# Side-chain changes in a minibinder for a bacterial PTS EIIB domain

The starting design is an 81-residue helical minibinder that rests its first and third helices against a bacterial PTS EIIB type-4 domain-containing protein. All structures and effects on binding described here come from computational prediction, not from laboratory measurement.

Target sequence: MPIALYRIDDRLIHGQVVVGWGQPLELGFIVLVDDEVASSEWEQELYRMGVPPEMAVYFHTVGDAANQLAEFERNPKPGIVLVGDIGTMQRLVTASAGQVRTVNVGGVHHSPGRVGRLRYVFLTPAEEEGLKEMAAHGVDVTAQDVPSARPVPLAELLQSSPGA

Starting binder sequence: NLLKMAEKLIKFLEKMIKEVKDGGLDEDYIKELEKLLKIVKKLKKKAKKGGDEDDEEIDDELFEIRREIIKIYRKMKKEKQ

Backbone model:
Amino acid sequence: MPIALYRIDDRLIHGQVVVGWGQPLELGFIVLVDDEVASSEWEQELYRMGVPPEMAVYFHTVGDAANQLAEFERNPKPGIVLVGDIGTMQRLVTASAGQVRTVNVGGVHHSPGRVGRLRYVFLTPAEEEGLKEMAAHGVDVTAQDVPSARPVPLAELLQSSPGA
Amino acid sequence: NLLKMAEKLIKFLEKMIKEVKDGGLDEDYIKELEKLLKIVKKLKKKAKKGGDEDDEEIDDELFEIRREIIKIYRKMKKEKQ
């Protein structure tokens, strides 16, 4: 099955992913892509706590994940690929040599230097350029927090303001 | 689901506190971990009372606690080296 979603979510594995996307899409597995988490079985134990027993969880560096995308697509159920930030997704897109064709911006919450775009998306200028860079290389970038929400195209996202 | 996650975090924190005490590490780490344990126990109580509108807030707070646990772990790991 093709990977159902390549998602940027700064909370990684949480209820919105597991229940919100996992149930409607009948996801069979999660691939968490983070170089530090991939090297620490201790940290991986914490992330597994949020995953129901019927779902598999895999932890990989960016390079290992890129090399394994074809293998993940042999799974009879669809999966989700999760990264915690835009920079990590940029690295994955580059390392996968065109296999990542869509990117979901799911949650990038407020921190210093980020400008609000949606209730769930706050971006620095550098992060916005990262999204544009992926789009310039043919990646379809959309923002969508939950399956029932309207997907927001990148051009609309970069012109958006959450409050006004 | 949130109740089960809170229960697992409580057990994880209790184990971690024991390991830090047994390892003779800085007592300030134990105090931080015990503070997080109290917060998770409150969140477990909230999750038990249940209200679907509280679930997103509880999920967010449980995520923040997991992030704090990882920060403490990485700090302790660096100090052992």

From the binder's first helix, Lys8, Phe12 and Met16 cover a hydrophobic patch formed by target Trp42, Leu46 and Met49. From the third, Ile69, Ile70 and Tyr73 lie along the same target helix, and Arg74 forms salt bridges with target Glu36 and Glu43. Binder Asp60 and Phe63 meet target Arg11, while Asp59 and Arg66 hydrogen-bond to the target backbone at Gly15 and Ile13, respectively.

Every mutation is made in the binder. Each design is compared with the baseline, meaning the best design so far.

## 1. Met5 to Leu

The Met5 to Leu design is predicted to bind more strongly than the starting baseline. Methionine only grazes target Met49 and Gly50, whereas leucine settles against Met49. Its branched, less flexible side chain may make a steadier hydrophobic contact. Leu5 is carried forward.

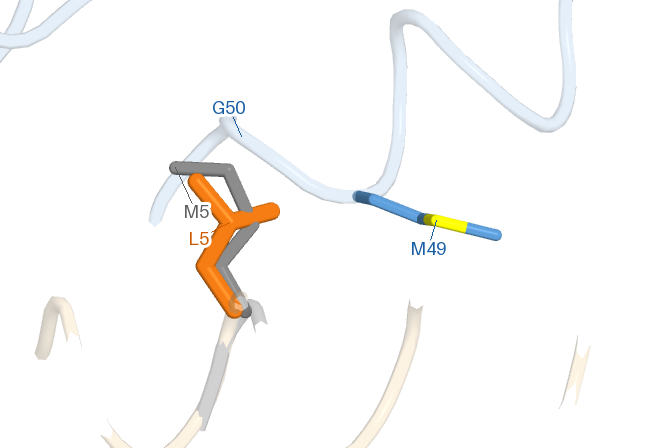
Met5 to Leu beside target Met49 and Gly50, with the old side chain in gray, the new one in orange and target residues in blue. Each close-up shows one of several predicted models, with close polar atoms joined by dashes; the discussion ignores those that don't recur across predictions.

## 2. Leu5 to Phe and Ile70 to Thr

With Leu5 to Phe and Ile70 to Thr together, predicted binding deteriorates sharply. Phe5 reaches target Met49 and Gly50, but Thr70 keeps Glu43 while giving up Leu46 and Tyr47. Binder Phe63 shifts from target Arg11 toward Ile13, His14 and Gly50, and Asp60 loses its salt bridge to Arg11. A polar threonine may suit the hydrophobic patch poorly, though the two effects cannot be separated. Neither mutation is kept.

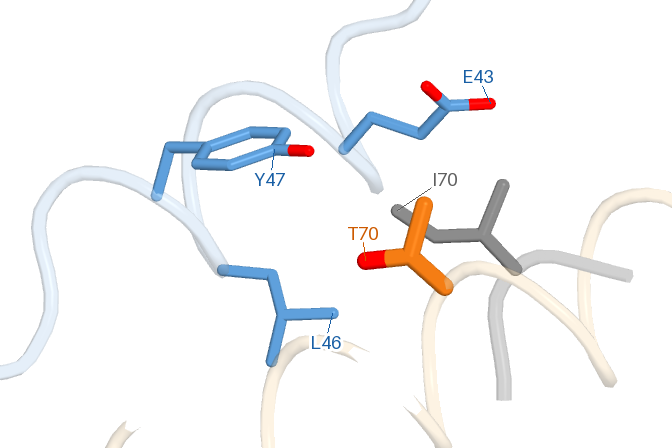
Ile70 to Thr with target Glu43, Leu46 and Tyr47.

## 3. Phe63 to Ala

On changing Phe63 to Ala, predicted binding goes up. Alanine still touches target Arg11. Binder Arg66 now lies against target Tyr47, and Arg67 forms a salt bridge with target Asp10, although it also approaches the like-charged Arg11. Removing the ring probably lets these neighbors move closer. Ala63 joins the baseline.

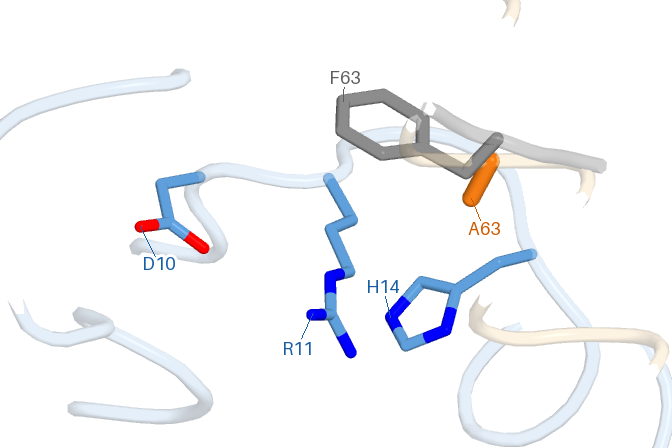
Phe63 to Ala with target Asp10, Arg11 and His14.

## 4. Phe12 to Asn

When Phe12 to Asn is applied, binding is expected to persist about unchanged. Phenylalanine spans target Trp42, Glu45, Leu46 and Met49, whereas asparagine touches only Trp42, to which it hydrogen-bonds. That bond, and another between binder Asp60 and target His14, may offset the lost hydrophobic contact. The baseline keeps Phe12.

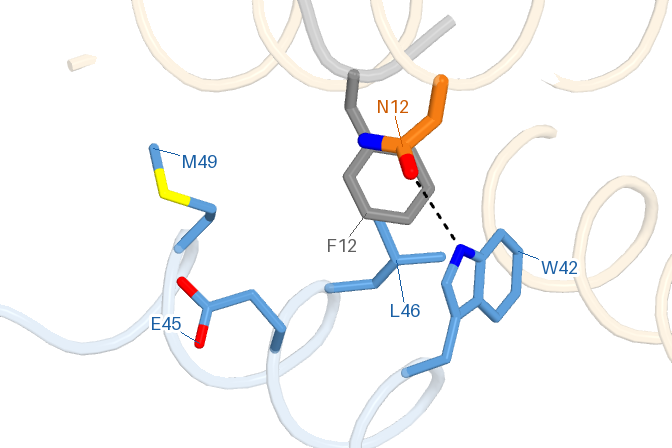
Phe12 to Asn with target Trp42, Glu45, Leu46 and Met49.

## 5. Asp59 to Met

The Asp59 to Met design is modelled as a severely compromised binder. Aspartate lies against target His14 and accepts a hydrogen bond from the Gly15 backbone. Methionine touches Gly15 but cannot replace the carboxylate, probably leaving that backbone without a good partner. Asp59 stays.

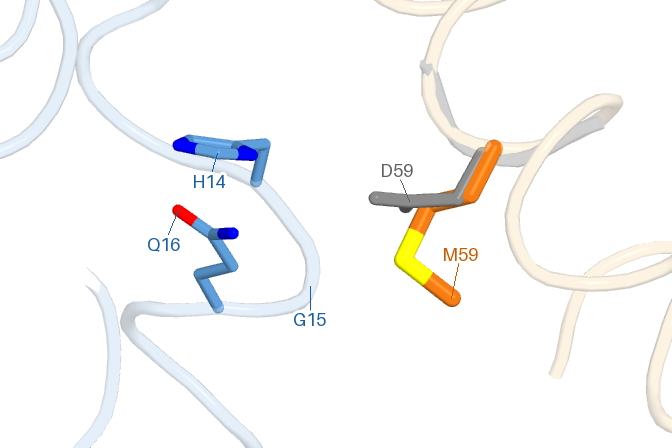
Asp59 to Met with target His14, Gly15 and Gln16.

## 6. Ala63 to Glu

Against the baseline, Ala63 to Glu is predicted to give a poorer binder. Glutamate adds a salt bridge with target Arg11 and touches His14, but binder Arg66 loses target Tyr47 and Arg67 loses Asp10. Both contacts appeared when alanine replaced phenylalanine, suggesting that room matters more here than complementary charge. Ala63 is retained.

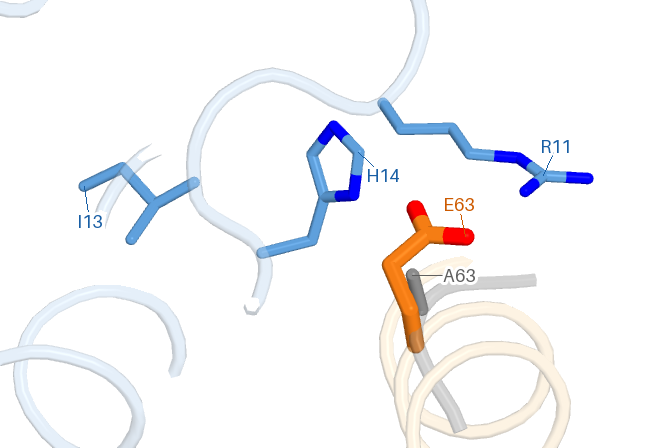
Ala63 to Glu with target Arg11, Ile13 and His14.

## 7. Glu56 to Met

The Glu56 to Met design is predicted to be roughly equivalent to the baseline. Glutamate merely brushes target Gln16, while methionine rests on Gly15 and Gln16. Binder Asp60 gains a hydrogen bond to target His14, and Arg66 loses Tyr47. These exchanges appear to balance, and Glu56 remains.

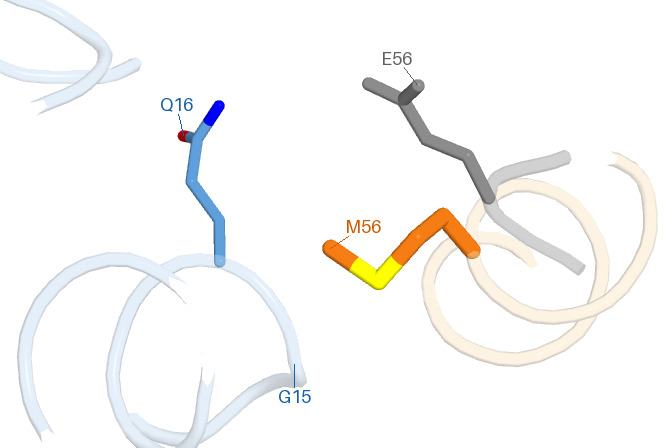
Glu56 to Met with target Gly15 and Gln16.

## 8. Asp59 to Glu

For Asp59 to Glu, predicted binding deteriorates. Glutamate preserves the charge, the contact with target His14 and the hydrogen bond to the Gly15 backbone, so the contacts do not explain the decline. Its longer, more flexible side chain may be harder to hold in position. The baseline keeps aspartate.

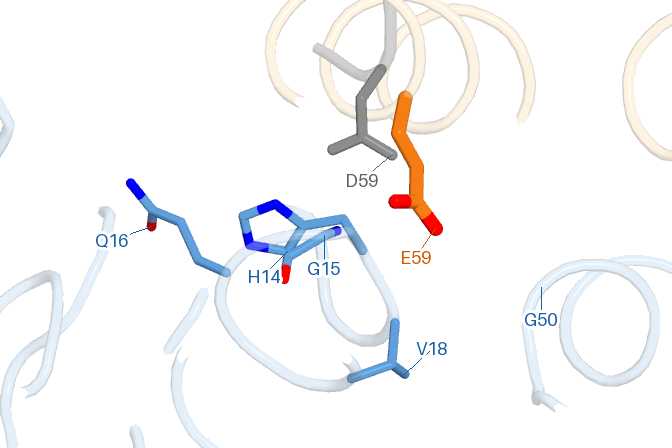
Asp59 to Glu with target His14, Gly15 and Gln16.

## 9. Tyr73 to Trp and Arg74 to Val

With Tyr73 to Trp and Arg74 to Val, predicted binding falls steeply. Tryptophan meets target Trp42 and Glu43 as tyrosine does, but valine hardly reaches Glu36 and Glu43 and cannot form arginine's salt bridges. Binder Arg66 and Arg67 also lose target Tyr47 and Asp10, respectively. Removing a positive charge from this acidic patch is a plausible cause, although neither mutation is tested alone. Both are discarded.

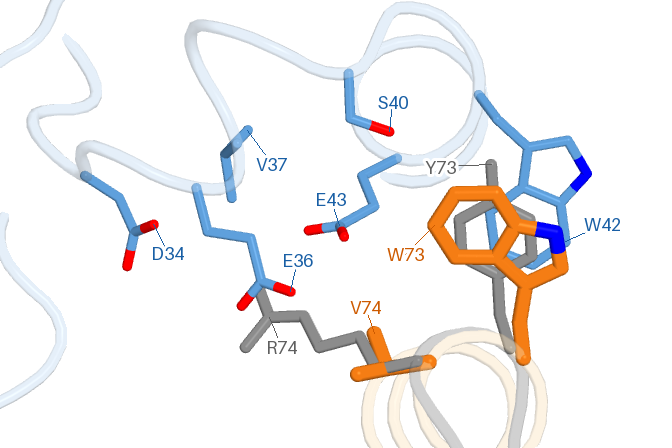
Tyr73 to Trp and Arg74 to Val with target Asp34, Glu36, Trp42 and Glu43.

## 10. Phe12 to Trp and Arg66 to Thr

When Phe12 to Trp and Arg66 to Thr are applied, binding is expected to strengthen. Tryptophan brings a larger ring to the same target residues, Trp42, Glu45, Leu46 and Met49. Threonine gives up the hydrogen bond to the target's Ile13 backbone but keeps Leu46 and Tyr47.

Binder Asp59 now also lies against target Gly15 and hydrogen-bonds to the Gln16 backbone, and Ala63 reaches His14. The pair may seat the binder more closely, but neither mutation can be credited individually. Both enter the baseline.

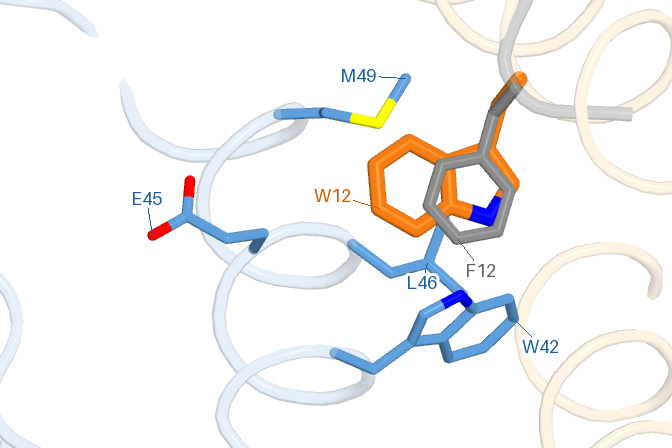
Phe12 to Trp with target Trp42, Glu45, Leu46 and Met49.

## 11. Asp54 to Phe and Ile70 to Val

The design combining Asp54 to Phe and Ile70 to Val is modelled as binding about as well as the baseline. Phe54 touches target Gly15, where aspartate has no stable contact. Val70 keeps target Glu43 and Tyr47 but loses Leu46. The changes may cancel, or each may matter little. Neither is adopted.

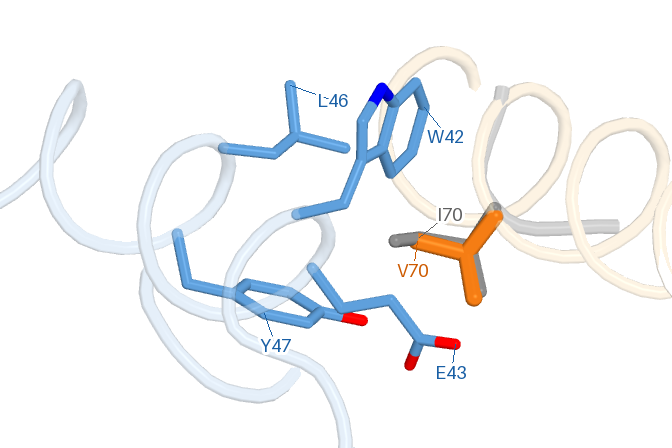
Ile70 to Val with target Glu43, Leu46 and Tyr47.

## 12. Asp59 to Ala

Asp59 to Ala is predicted to leave a far poorer binder. The hydrogen bonds to target His14 and the Gly15 and Gln16 backbone disappear, and alanine makes no lasting contact. Binder Leu9, Thr66 and Ile69 also lose target Met49, Tyr47 and Leu46, respectively. Aspartate thus appears to anchor the wider interface, and it stays.

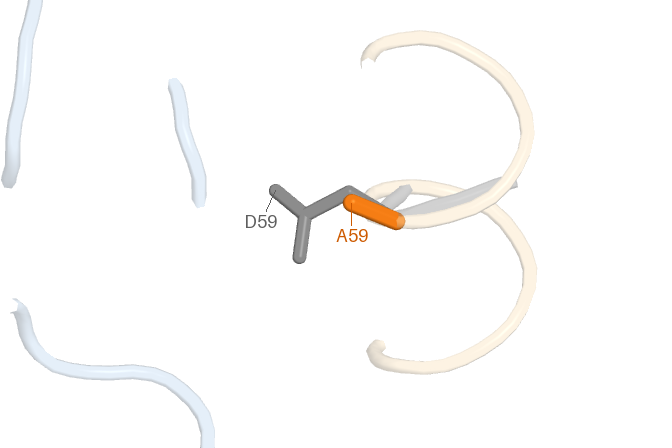
Asp59 to Ala, with the old binder superimposed on the new pose and no target residue near enough to draw.

## 13. Trp12 to Met and Tyr73 to His

The design with Trp12 to Met and Tyr73 to His is a weaker predicted binder than the baseline. Each new side chain touches only target Trp42: position 12 loses Glu45, Leu46 and Met49, and position 73 loses Glu43. Binder Leu9 also leaves Met49, and Asp59 loses its hydrogen bond to His14. Thinner coverage of the target helix may be responsible. Neither mutation is kept.

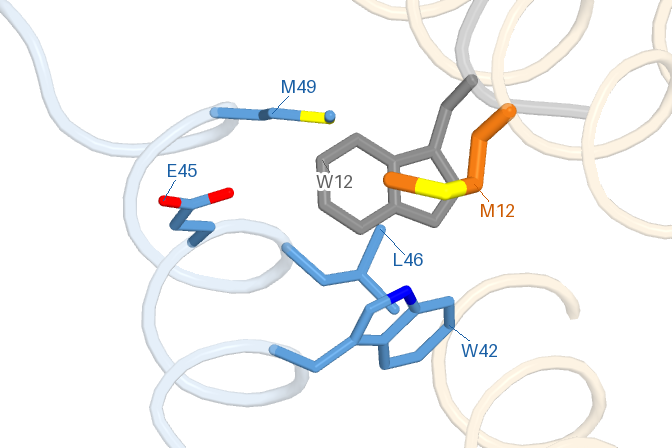
Trp12 to Met with target Trp42, Glu45, Leu46 and Met49.

## 14. Ile70 to Trp

With Ile70 to Trp, predicted binding deteriorates greatly. Isoleucine fits against target Glu43, Leu46 and Tyr47, but with tryptophan the binder cannot be placed reliably, so no new contacts can be assigned. The ring is probably too bulky for this space. Ile70 remains.

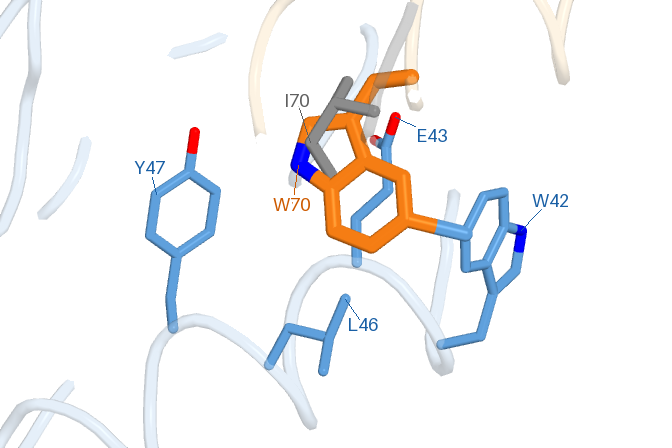
Ile70 to Trp with target Glu43, Leu46 and Tyr47.

## 15. Ile70 to Val

For Ile70 to Val alone, predicted binding stays about level. Valine again retains target Glu43 and Tyr47 while losing Leu46, so a slightly smaller hydrophobic residue seems sufficient. This also suggests that Phe54 contributes little in design 11. The baseline is unchanged.

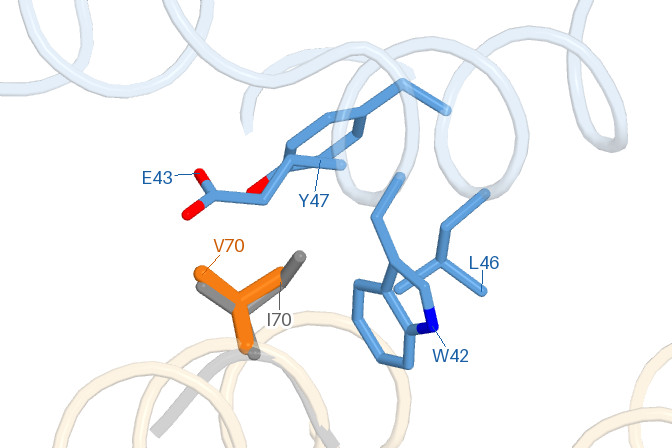
Ile70 to Val with target Trp42, Glu43, Leu46 and Tyr47.

## 16. Tyr73 to His

When Tyr73 to His is applied alone, binding should remain much the same, according to the prediction. Histidine keeps a ring against target Trp42, and losing Glu43 appears to cost little. The decline in design 13 therefore probably arises from Met12, alone or in combination with His73. Tyr73 is retained.

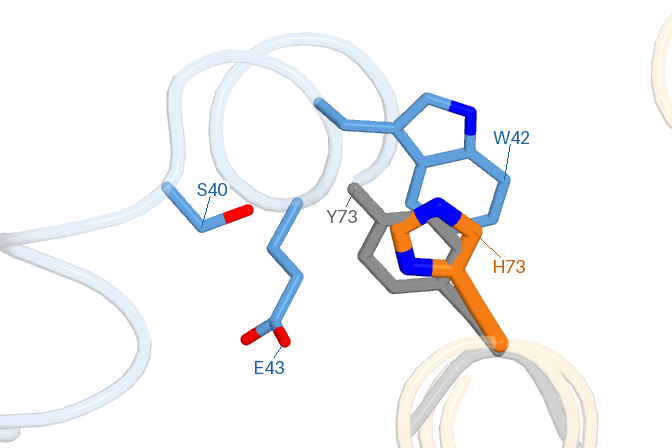
Tyr73 to His with target Ser40, Trp42 and Glu43.

## 17. Gly50 to Ala

The Gly50 to Ala design is modelled as roughly equivalent to the baseline. This position lies in a loop of the binder, where neither residue makes sustained contact with the target, which probably explains the indifference. The mutation is not adopted.

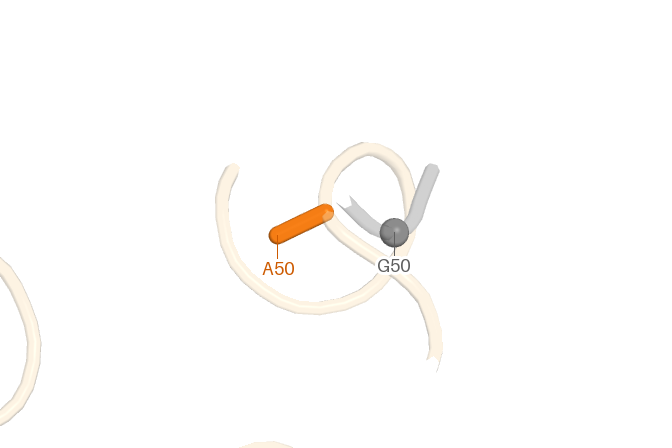
Binder Gly50 to Ala, with no target residue near enough to draw.

## The best design and what the target favors

Design 10 is the best overall, carrying Met5 to Leu, Phe12 to Trp, Phe63 to Ala and Arg66 to Thr. It is predicted to bind far better than the starting design, and its interface is modelled with confidence.

Final binder sequence: NLLKLAEKLIKWLEKMIKEVKDGGLDEDYIKELEKLLKIVKKLKKKAKKGGDEDDEEIDDELAEITREIIKIYRKMKKEKQ

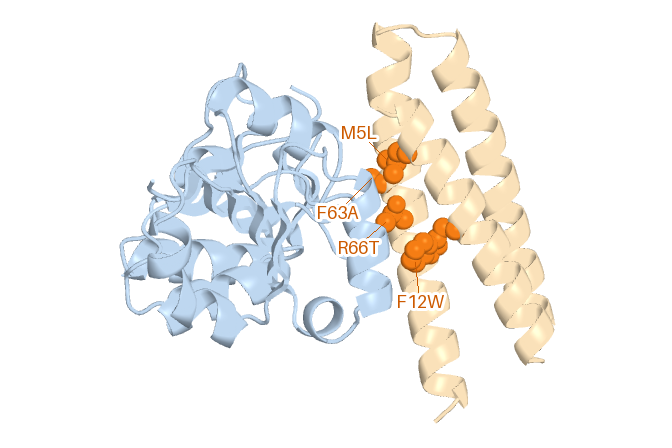
The final complex, with the target in pale blue, the binder in pale orange and side chains that differ from the start as orange spheres.

The predictions favor a short carboxylate at binder position 59, hydrogen-bonded to target His14 and the Gly15 and Gln16 backbone. Even glutamate does worse there, and methionine and alanine much worse. Nearby, Asp60 pairs with target Arg11, and position 63 is best kept small: alanine is preferred to phenylalanine or glutamate.

Over target Trp42, Leu46, Tyr47 and Met49, the predictions favor hydrophobic coverage, with leucine at binder position 5 and isoleucine or valine at 70. Tryptophan at 70 is to be avoided, and threonine is suspect. Trp12 and Thr66 are favored as a pair, although position 12 also tolerates a hydrogen-bonding asparagine in an earlier baseline. Position 73 accepts tyrosine or histidine against target Trp42.

Binder Arg74 pairs with target Asp34, Glu36 and Glu43 and is probably worth preserving, though its contribution is never isolated. The mutations tried at binder positions 50, 54 and 56, outside the main interface, bring no predicted gain.